# Reshaping an antibody Fv against a Parcubacteria protein

The target was an N-terminal domain-containing protein from the Parcubacteria group.

Target sequence: MKQVKEVLVSPYRGSETTYEMVKEQIEARWGEECAEEFDPHTDAMPFSSWLAQGYVVKKGQKALKSVTFVEVKDENDKVVKKIRQTVNLFHKRQVEKMT

Starting Fv, numbered sequentially along each chain: VH: QVQLVQSGAEVKKPGASVKVSCKASGYNVIYHYMNWVRQAPGQGLEWMGDINFRSGSTQYDKKFQGRVTMTRDTSISTAYMELSRLRSDDTAVYYCARSGGGRSRRKGFSVWGQGTTVTVSS VL: DIQMTQSPSFLSASVGDRVTITCRASQGISNKLAWYQQKPEKAPKRLIYAADKLYSGVPSRFSGSGSGTEFTLTISSLQPEDFATYYCQQNYSNPYTFGQGTKLEIK

Modelled complex:
Amino acid sequence: MKQVKEVLVSPYRGSETTYEMVKEQIEARWGEECAEEFDPHTDAMPFSSWLAQGYVVKKGQKALKSVTFVEVKDENDKVVKKIRQTVNLFHKRQVEKMT
Amino acid sequence: QVQLVQSGAEVKKPGASVKVSCKASGYNVIYHYMNWVRQAPGQGLEWMGDINFRSGSTQYDKKFQGRVTMTRDTSISTAYMELSRLRSDDTAVYYCARSGGGRSRRKGFSVWGQGTTVTVSS
Amino acid sequence: DIQMTQSPSFLSASVGDRVTITCRASQGISNKLAWYQQKPEKAPKRLIYAADKLYSGVPSRFSGSGSGTEFTLTISSLQPEDFATYYCQQNYSNPYTFGQGTKLEIK
């Protein structure tokens, strides 16, 4: 059964702050070389995104923390505020192919 | 298999210009800087400047300001360094060297090209 | 500009020796210092970043210390493959200056 698609914003939405936040956690866990090689488009994503591609998170793995901003809109689709939400990501080192 | 491959050796006369290329492979260039460092025969390393691959924004050592131009083409993952009005004391090996984006820019250069020898003689 | 001064400029030592190279900055650079090894006719190789952090794959006999203006690179037990020139570099501000180098010769 395919997982329900993640509705939160990808950590690669162009935010420099999000890139730095995740990269610092990667460095702390796996060192500067892994952090320097980090490509946010391919190397970290929510559990649901990994599952949709046929990968699962290995037992005991802790998420990397990122953030997204969810827009709150009025009845005319005008953005009235943005809410900061935490996003749990898993690095490609933390996943394995289901088959 | 991160790799930086530079263009071949150049022999130039004083007053000419040289343009060295550095092709990157094995990583996504837009998250990194490319630095240029030169080394005259028997001498130490001299940082010349860097370029942000995403934005094309540059910073140069004042020593080279007005003579150096650093550019890049993201579509072919290639950085360029052009040095104009060459003098005999510009004879050196020119290296490209990758540094990380963000705070990693201040953590030195992780990957180096093989170097390009530029000889300036009359 | 921040000037980086290494000492000594030349060093001759035997296999097994403990070797220390120092690097002084003309002003404070926090921990924004890297150490490189360069063998003849080769590109430099990063050994240490952030003054005391070993780069992946670098032998543990290499260590770095210091902050502010004074920094050291130590090789605890010199090996034949450690024959090289060693450079420090500040990454604090433009221009990202290198020290003049320390040539290490093994007897």
């Amino acid at each position: 059964m395919k997982q329900v698609k993640e509705v939160l914003v990808s950590p690669y939405r162009g935010s420099e702050t999000t890139y730095e936040m995740v990269k610092e956690q990667i460095e702390a866990r796996w060192g500067e070389e892994c952090a320097e090689e980090f490509d946010p488009h391919t190397d970290a994503m929510p559990f649901s995104s990994w599952l949709a591609q046929g990968y699962v998170v290995k037992k005991g793995q802790k998420a990397l923390k990122s953030v997204t901003f969810v827009e709150v809109k009025d009845e005319n689709d005008k953005v009235v505020k943005k809410i900061r939400q935490t996003v749990n990501l898993f690095h490609k080192r933390q996943v394995e192919k289901m088959t | 298999q991160v790799q930086l491959v530079q263009s071949g050796a150049e022999v130039k006369k004083p007053g000419a210009s040289v343009k060295v290329s550095c092709k990157a492979s094995g990583y996504n260039v837009i998250y990194h800087y490319m630095n240029w460092v030169r080394q005259a025969p028997g001498q130490g390393l001299e940082w010349m400047g860097d370029i942000n691959f995403r934005s094309g924004s540059t910073q140069y050592d004042k020593k080279f300001q007005g003579r150096v131009t650093m550019t890049r083409d993201t579509s072919i993952s290639t950085a360029y360094m052009e040095l104009s009005r060459l003098r005999s004391d510009d004879t050196a090996v020119y290296y490209c060297a990758r540094s990380g984006g963000g705070r990693s820019r201040r953590k030195g250069f992780s990957v180096w090209g093989q170097g390009t020898t530029v000889t300036v003689s009359s | 500009d921040i000037q980086m001064t290494q000492s000594p400029s030349f060093l001759s030592a035997s296999v097994g020796d403990r070797v220390t190279i120092t690097c002084r900055a003309s002003q404070g650079i926090s921990n924004k210092l890297a150490w490189y090894q360069q063998k003849p006719e080769k590109a430099p190789k990063r050994l240490i970043y952030a003054a005391d952090k070993l780069y992946s794959g670098v032998p543990s006999r290499f260590s770095g210390s210091g902050s502010g203006t004074e920094f050291t690179l130590t090789i605890s037990s010199l090996q034949p493959e450690d024959f090289a020139t060693y450079y420090c570099q500040q990454n604090y501000s433009n221009p990202y200056t290198f020290g003049q180098g320390t040539k290490l010769e093994i007897k």

All structures and binding outcomes here were predicted from modelled complexes, and none was measured.

## Heavy CDR3 and CDR2

Round 1 made the replacement heavy K107->L in CDR3, where the lysine had formed salt bridges with target E27 and E32 and rested against E32. Applied to the starting Fv, it was predicted to benefit binding. The leucine lay against target E32 and E36, while heavy N28 and H32 lost contacts elsewhere. Glutamate has a nonpolar stem beneath its charge, and covering those stems may have been worth more than exposed salt bridges. This variant became the parent sequence.

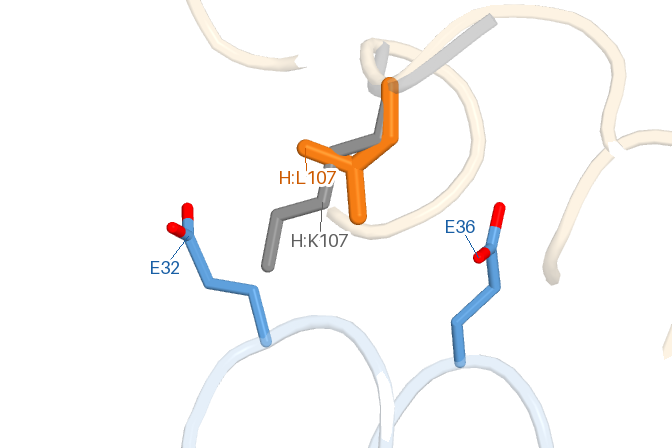
Heavy K107->L with the old binder laid onto the new pose, showing the old side chain in gray, the new one in orange and target E32 and E36 in blue. Here and below, any dashes link polar atoms that lie close in one sampled model; the description keeps to bonds found in a majority of the models.

Round 2 tried heavy R54->K in CDR2, where the arginine had hydrogen-bonded to the backbone of target G14. The result was a predicted binder comparable to the parent sequence, which was retained. Lysine made the same bond, suggesting that either positive donor could serve at this stage.

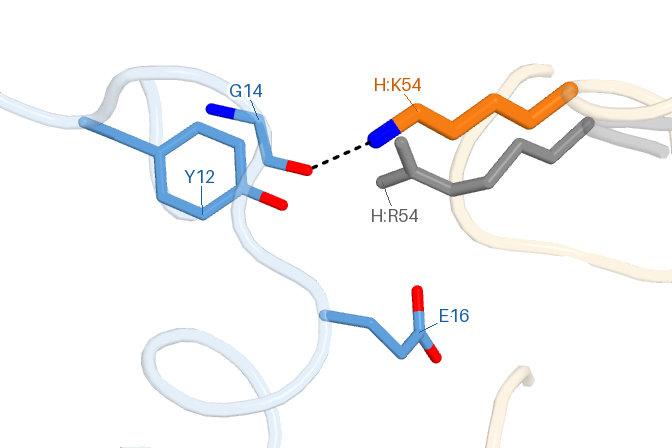
Heavy R54->K beside target Y12, G14 and E16.

Round 3 introduced heavy L107->Y, exchanging the leucine that lay against target E32 and E36. With this replacement, engagement with the target was expected to be severely impaired, and leucine stayed. The variant could not be placed reliably on the target, so its contacts were unknown. The rigid ring may have been too bulky for a space that had accepted lysine and leucine.

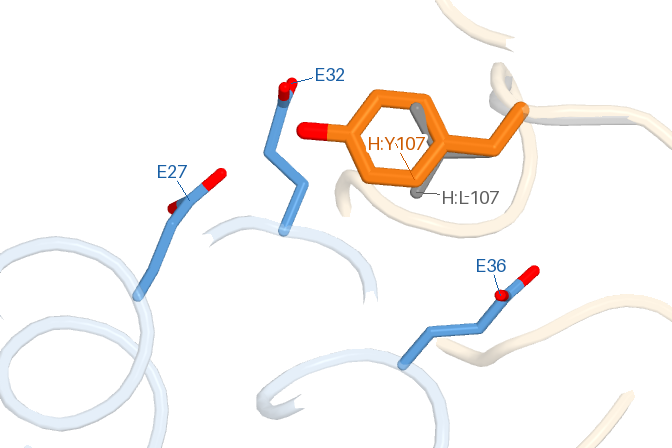
Heavy L107->Y laid onto the earlier design's pose, with target E27, E32 and E36.

Round 4 made heavy G101->R in CDR3, where the glycine backbone had hydrogen-bonded to target K23. In the modelled complex, the variant bound more favorably than the parent sequence and took its place. Arginine kept the backbone bond and added a salt bridge to target E16, against which heavy R54 now also rested. Pairing with this acid apparently outweighed the loss of contact between heavy R103 and target E24.

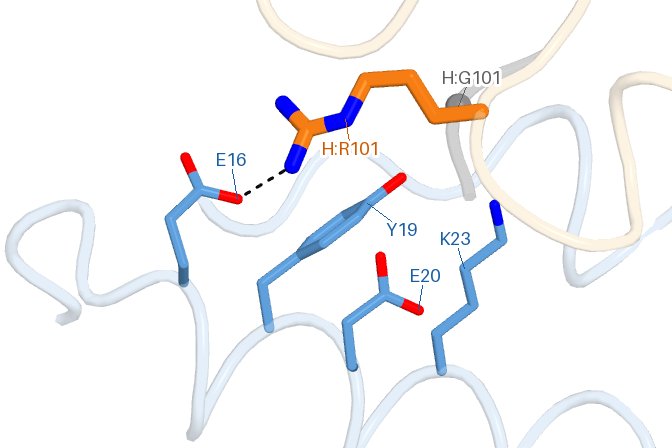
Heavy G101->R among target E16, Y19, E20 and K23.

## Heavy CDR3 and the target's glutamates

Round 5 tested heavy S110->K, at a CDR3 serine that only grazed target E36 and E37. Modelled with the target, the variant seemed no different as a binder and was not kept. Lysine lay against target E37 and formed a salt bridge with it, and heavy R103 and R106 gained bridges to target E32. Such surface pairs may bring little net gain, because both charges must give up some contact with water.

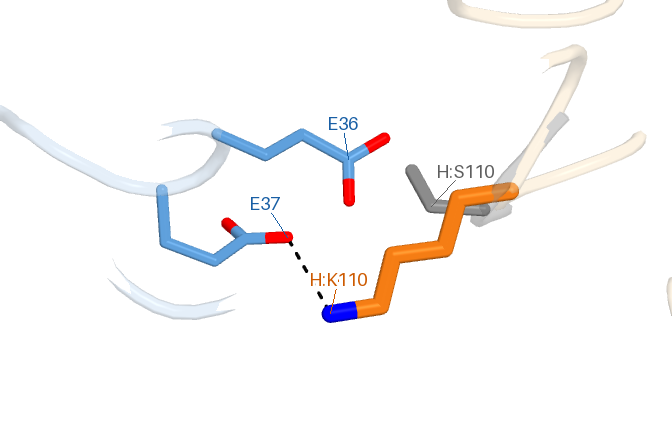
Heavy S110->K beside target E36 and E37.

Round 6 made heavy R101->E, reversing the charge of a residue that had bridged to target E16 and bonded through its backbone to target K23. The complex was predicted to be looser than with the parent sequence, so arginine remained. The backbone bond survived, but the new glutamate sat close to target E16, and heavy R54 no longer rested against that residue. Repulsion between like charges was the likely cause.

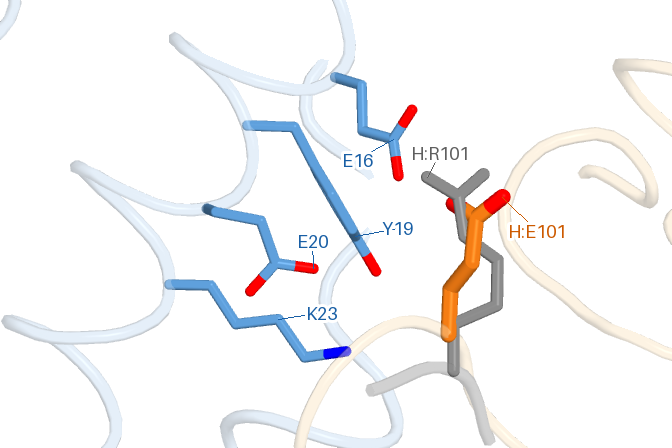
Heavy R101->E among target E16, Y19, E20 and K23.

Round 7 tried heavy R103->S, at a CDR3 arginine paired with target E27. The replacement was predicted to be neutral for binding, and the parent sequence stood. Serine made only glancing contact with target E27, which suggested that the salt bridge had contributed little.

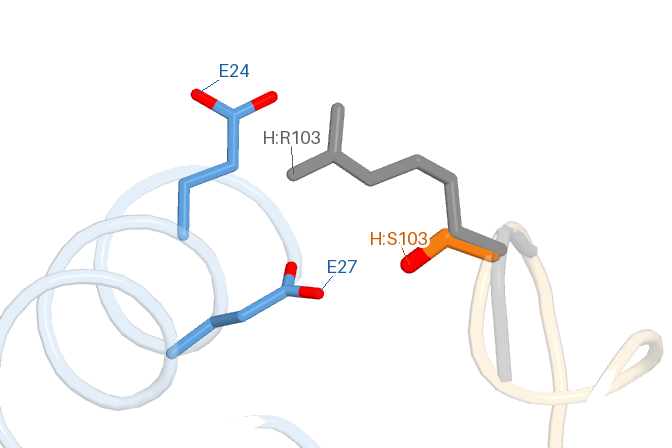
Heavy R103->S near target E24 and E27.

## The light framework and the base of heavy CDR3

Round 8 made light Y49->N, at a framework tyrosine that leaned on target E33. This gave a weaker predicted binder than the parent sequence and was set aside. Asparagine lost that contact and merely brushed target E32, although heavy R103 regained its bridge to target E24. The smaller side chain probably lacked the ring's reach and broad surface.

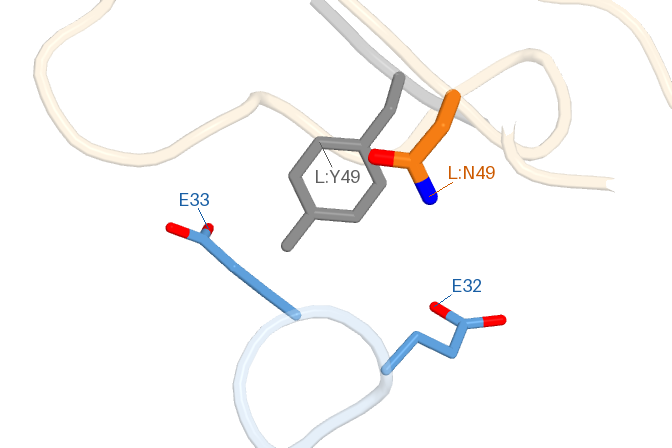
Light Y49->N beside target E32 and E33.

Round 9 introduced heavy S110->R, again at the serine on the fringe of target E36 and E37. With arginine there, engagement was expected to be impaired, and serine was retained. Like lysine, arginine lay against target E37 and formed a salt bridge, but this time light Y49 lost its packing against target E33. The larger charged group may have disturbed the neighboring light chain contact.

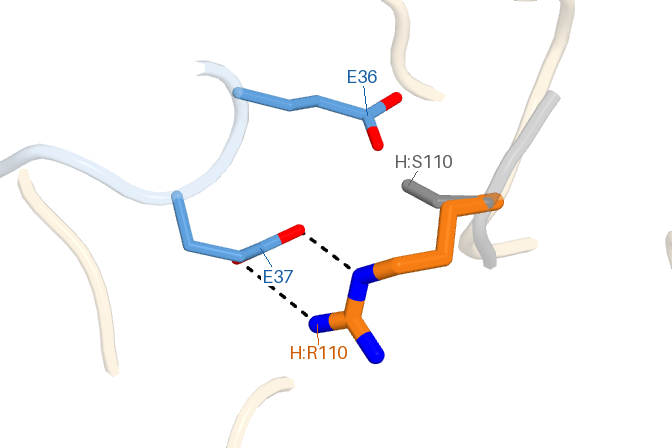
Heavy S110->R beside target E36 and E37.

## The heavy loops along the target's helices

Round 10 tested heavy R54->F. By now this CDR2 arginine rested against target E16 and formed a salt bridge with it. In the model, the variant bound less favorably than the parent sequence and was dropped. Phenylalanine found no lasting partner on the target. Since lysine had been tolerated earlier, the position seemed to need a positive charge or a hydrogen bond donor, and the ring offered neither.

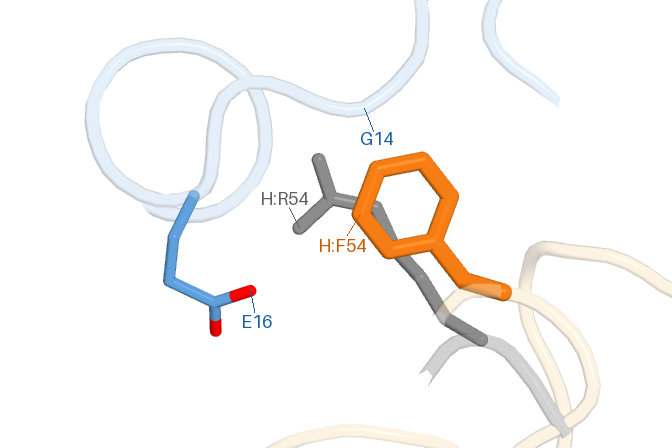
Heavy R54->F near target G14 and E16.

Round 11 made heavy L107->D, at the leucine covering target E32 and E36. The modelled variant appeared to be a far weaker binder and was not carried forward. No dependable arrangement of the complex emerged, so the reason could only be inferred. Aspartate would have removed nonpolar surface while placing a negative charge beside two glutamates.

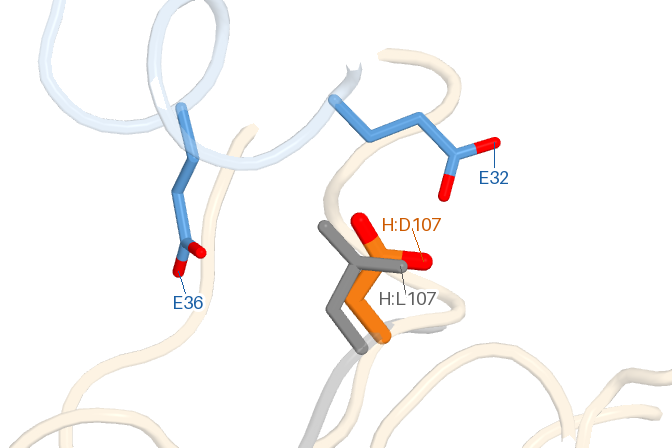
Heavy L107->D with target E32 and E36.

Round 12 tried heavy G102->F, at a CDR3 glycine that had no consistent target contact in the parent sequence. The resulting complex was predicted to be tighter, and the variant became the parent sequence. The ring settled against target Y19 and E20. Light Y49 also gained a hydrogen bond to target E33, while heavy R101 lost its backbone bond to target K23. The benefit probably came from burying helix surface that glycine had left uncovered.

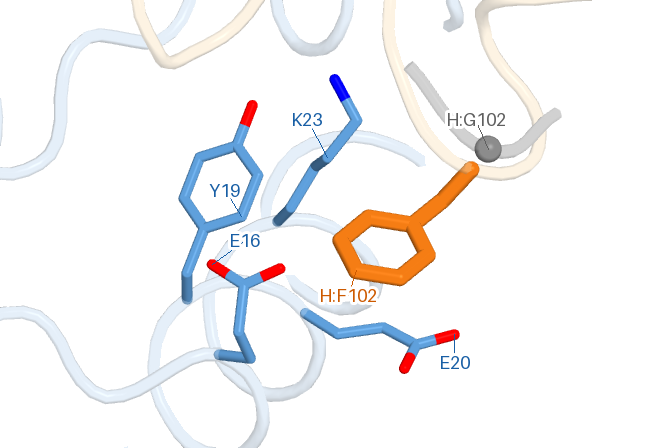
Heavy G102->F among target E16, Y19, E20 and K23.

Round 13 introduced heavy R101->Y, exchanging the arginine paired with target E16. The replacement was predicted to be highly detrimental to binding, and arginine stayed. Tyrosine lay against target Y19 and restored the backbone bond to target K23. However, heavy F102 shifted from target Y19 to E16, and heavy R54 lost its hold on E16. The neighboring rings seemed to compete for one surface, while target E16 was left without either arginine partner.

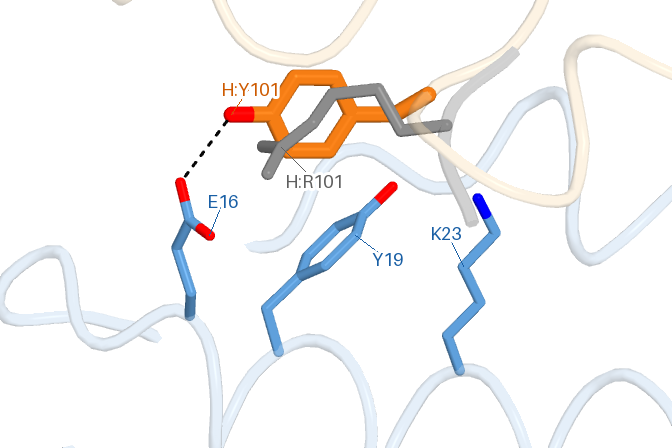
Heavy R101->Y among target E16, Y19 and K23.

## Light CDR2

Round 14 made light L54->F, at a leucine in only faint contact with target E33. This produced a far weaker predicted binder than the parent sequence and was discarded. Phenylalanine was just as marginal to the interface, and light Y49 lost its hydrogen bond to target E33. Those contacts did not explain so large a decline.

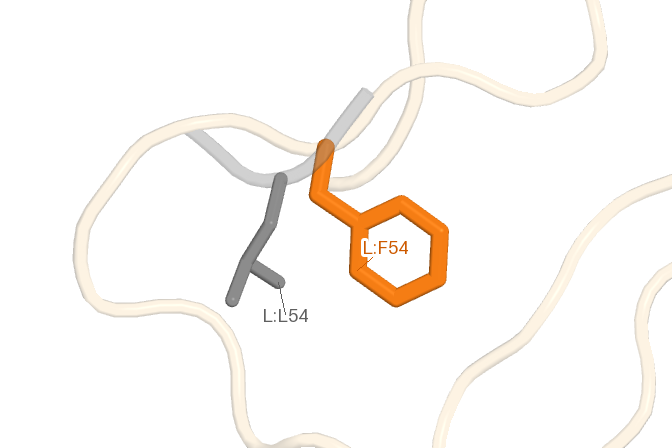
Light L54->F, with no target residue close enough to be drawn.

## The surface around target Y19

Round 15 tested heavy F102->Y, at the ring lying against target Y19 and E20. With tyrosine there, engagement was expected to be preserved, and the parent sequence kept its phenylalanine. Tyrosine held both contacts and added a hydrogen bond to target E16. The shared ring therefore seemed to do the work, with little help from the hydroxyl.

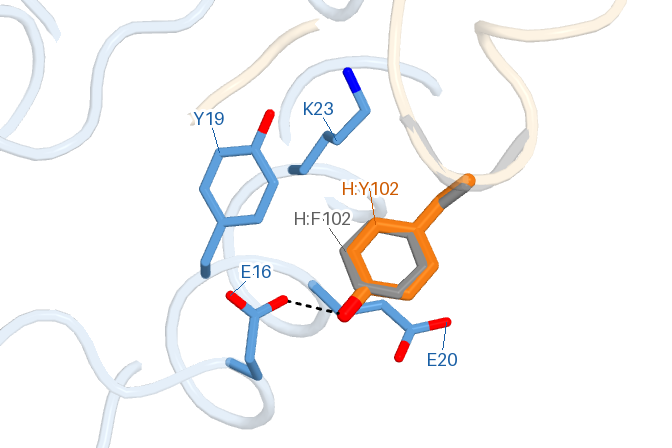
Heavy F102->Y among target E16, Y19, E20 and K23.

Round 16 made heavy Y31->G in CDR1. The tyrosine had nestled against target Y19, P40 and H41 and hydrogen-bonded to H41. The variant was computed to bind far less favorably than the parent sequence and was not adopted. The model could not settle on a bound position for it. Removing the side chain probably took away an anchor, and glycine may also have loosened the loop.

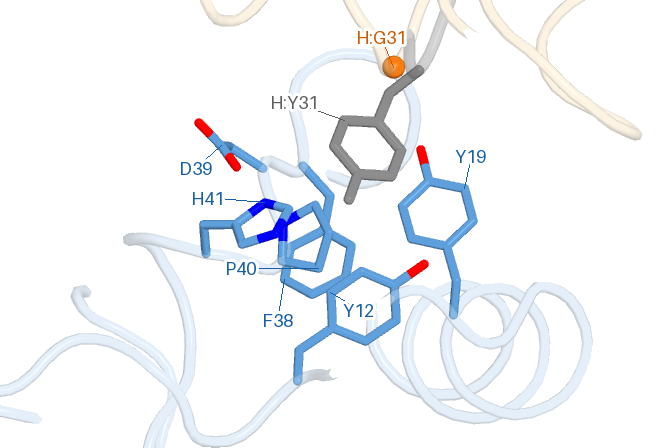
Heavy Y31->G with target Y12, Y19, F38, D39, P40 and H41.

## The interface as a whole

The best design carried heavy K107->L, G101->R and G102->F, and was predicted to bind far better than the starting Fv.

Its sequence: VH: QVQLVQSGAEVKKPGASVKVSCKASGYNVIYHYMNWVRQAPGQGLEWMGDINFRSGSTQYDKKFQGRVTMTRDTSISTAYMELSRLRSDDTAVYYCARSGRFRSRRLGFSVWGQGTTVTVSS VL: DIQMTQSPSFLSASVGDRVTITCRASQGISNKLAWYQQKPEKAPKRLIYAADKLYSGVPSRFSGSGSGTEFTLTISSLQPEDFATYYCQQNYSNPYTFGQGTKLEIK

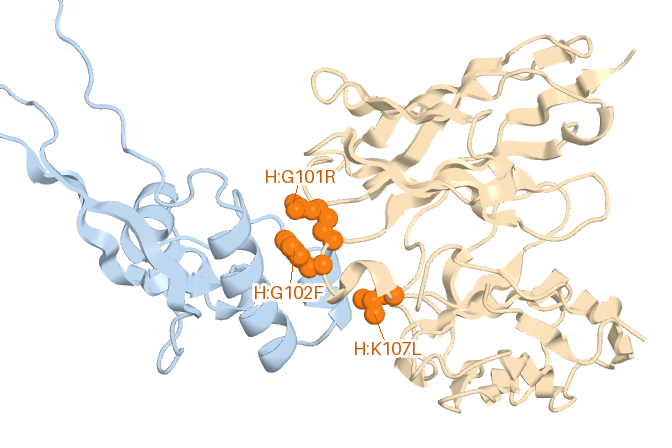
The whole final complex, with the target in pale blue, the binder in pale orange and the side chains that differ from the start as orange spheres.

On this glutamate-rich face, the predictions favored well-fitted nonpolar surface combined with selectively placed positive charge. They favored tyrosine at heavy 31 against target Y19, P40 and H41, phenylalanine or tyrosine at heavy 102 against target Y19 and E20, and leucine at heavy 107 across target E32 and E36. Tyrosine at light 49 was preferred against target E33, which light Y55 and S56 also contacted.

Positive charge appeared most useful near target E16, where heavy R54 and R101 converged. Heavy R98, light R46 and light K53 bridged to target E37, E36 and E32 respectively, though no replacement tested their worth. Not every salt bridge helped predicted binding: the one from heavy R103 was dispensable, and adding one at heavy 110 was neutral with lysine and harmful with arginine.

The predictions disfavored acidic residues or tyrosine at heavy 101 and 107, phenylalanine at heavy 54 or light 54, and trading the rings at heavy 31 and light 49 for small residues. A new ring was favored where it covered free target surface, as at heavy 102, but not where it displaced a side chain already suited to its neighbors.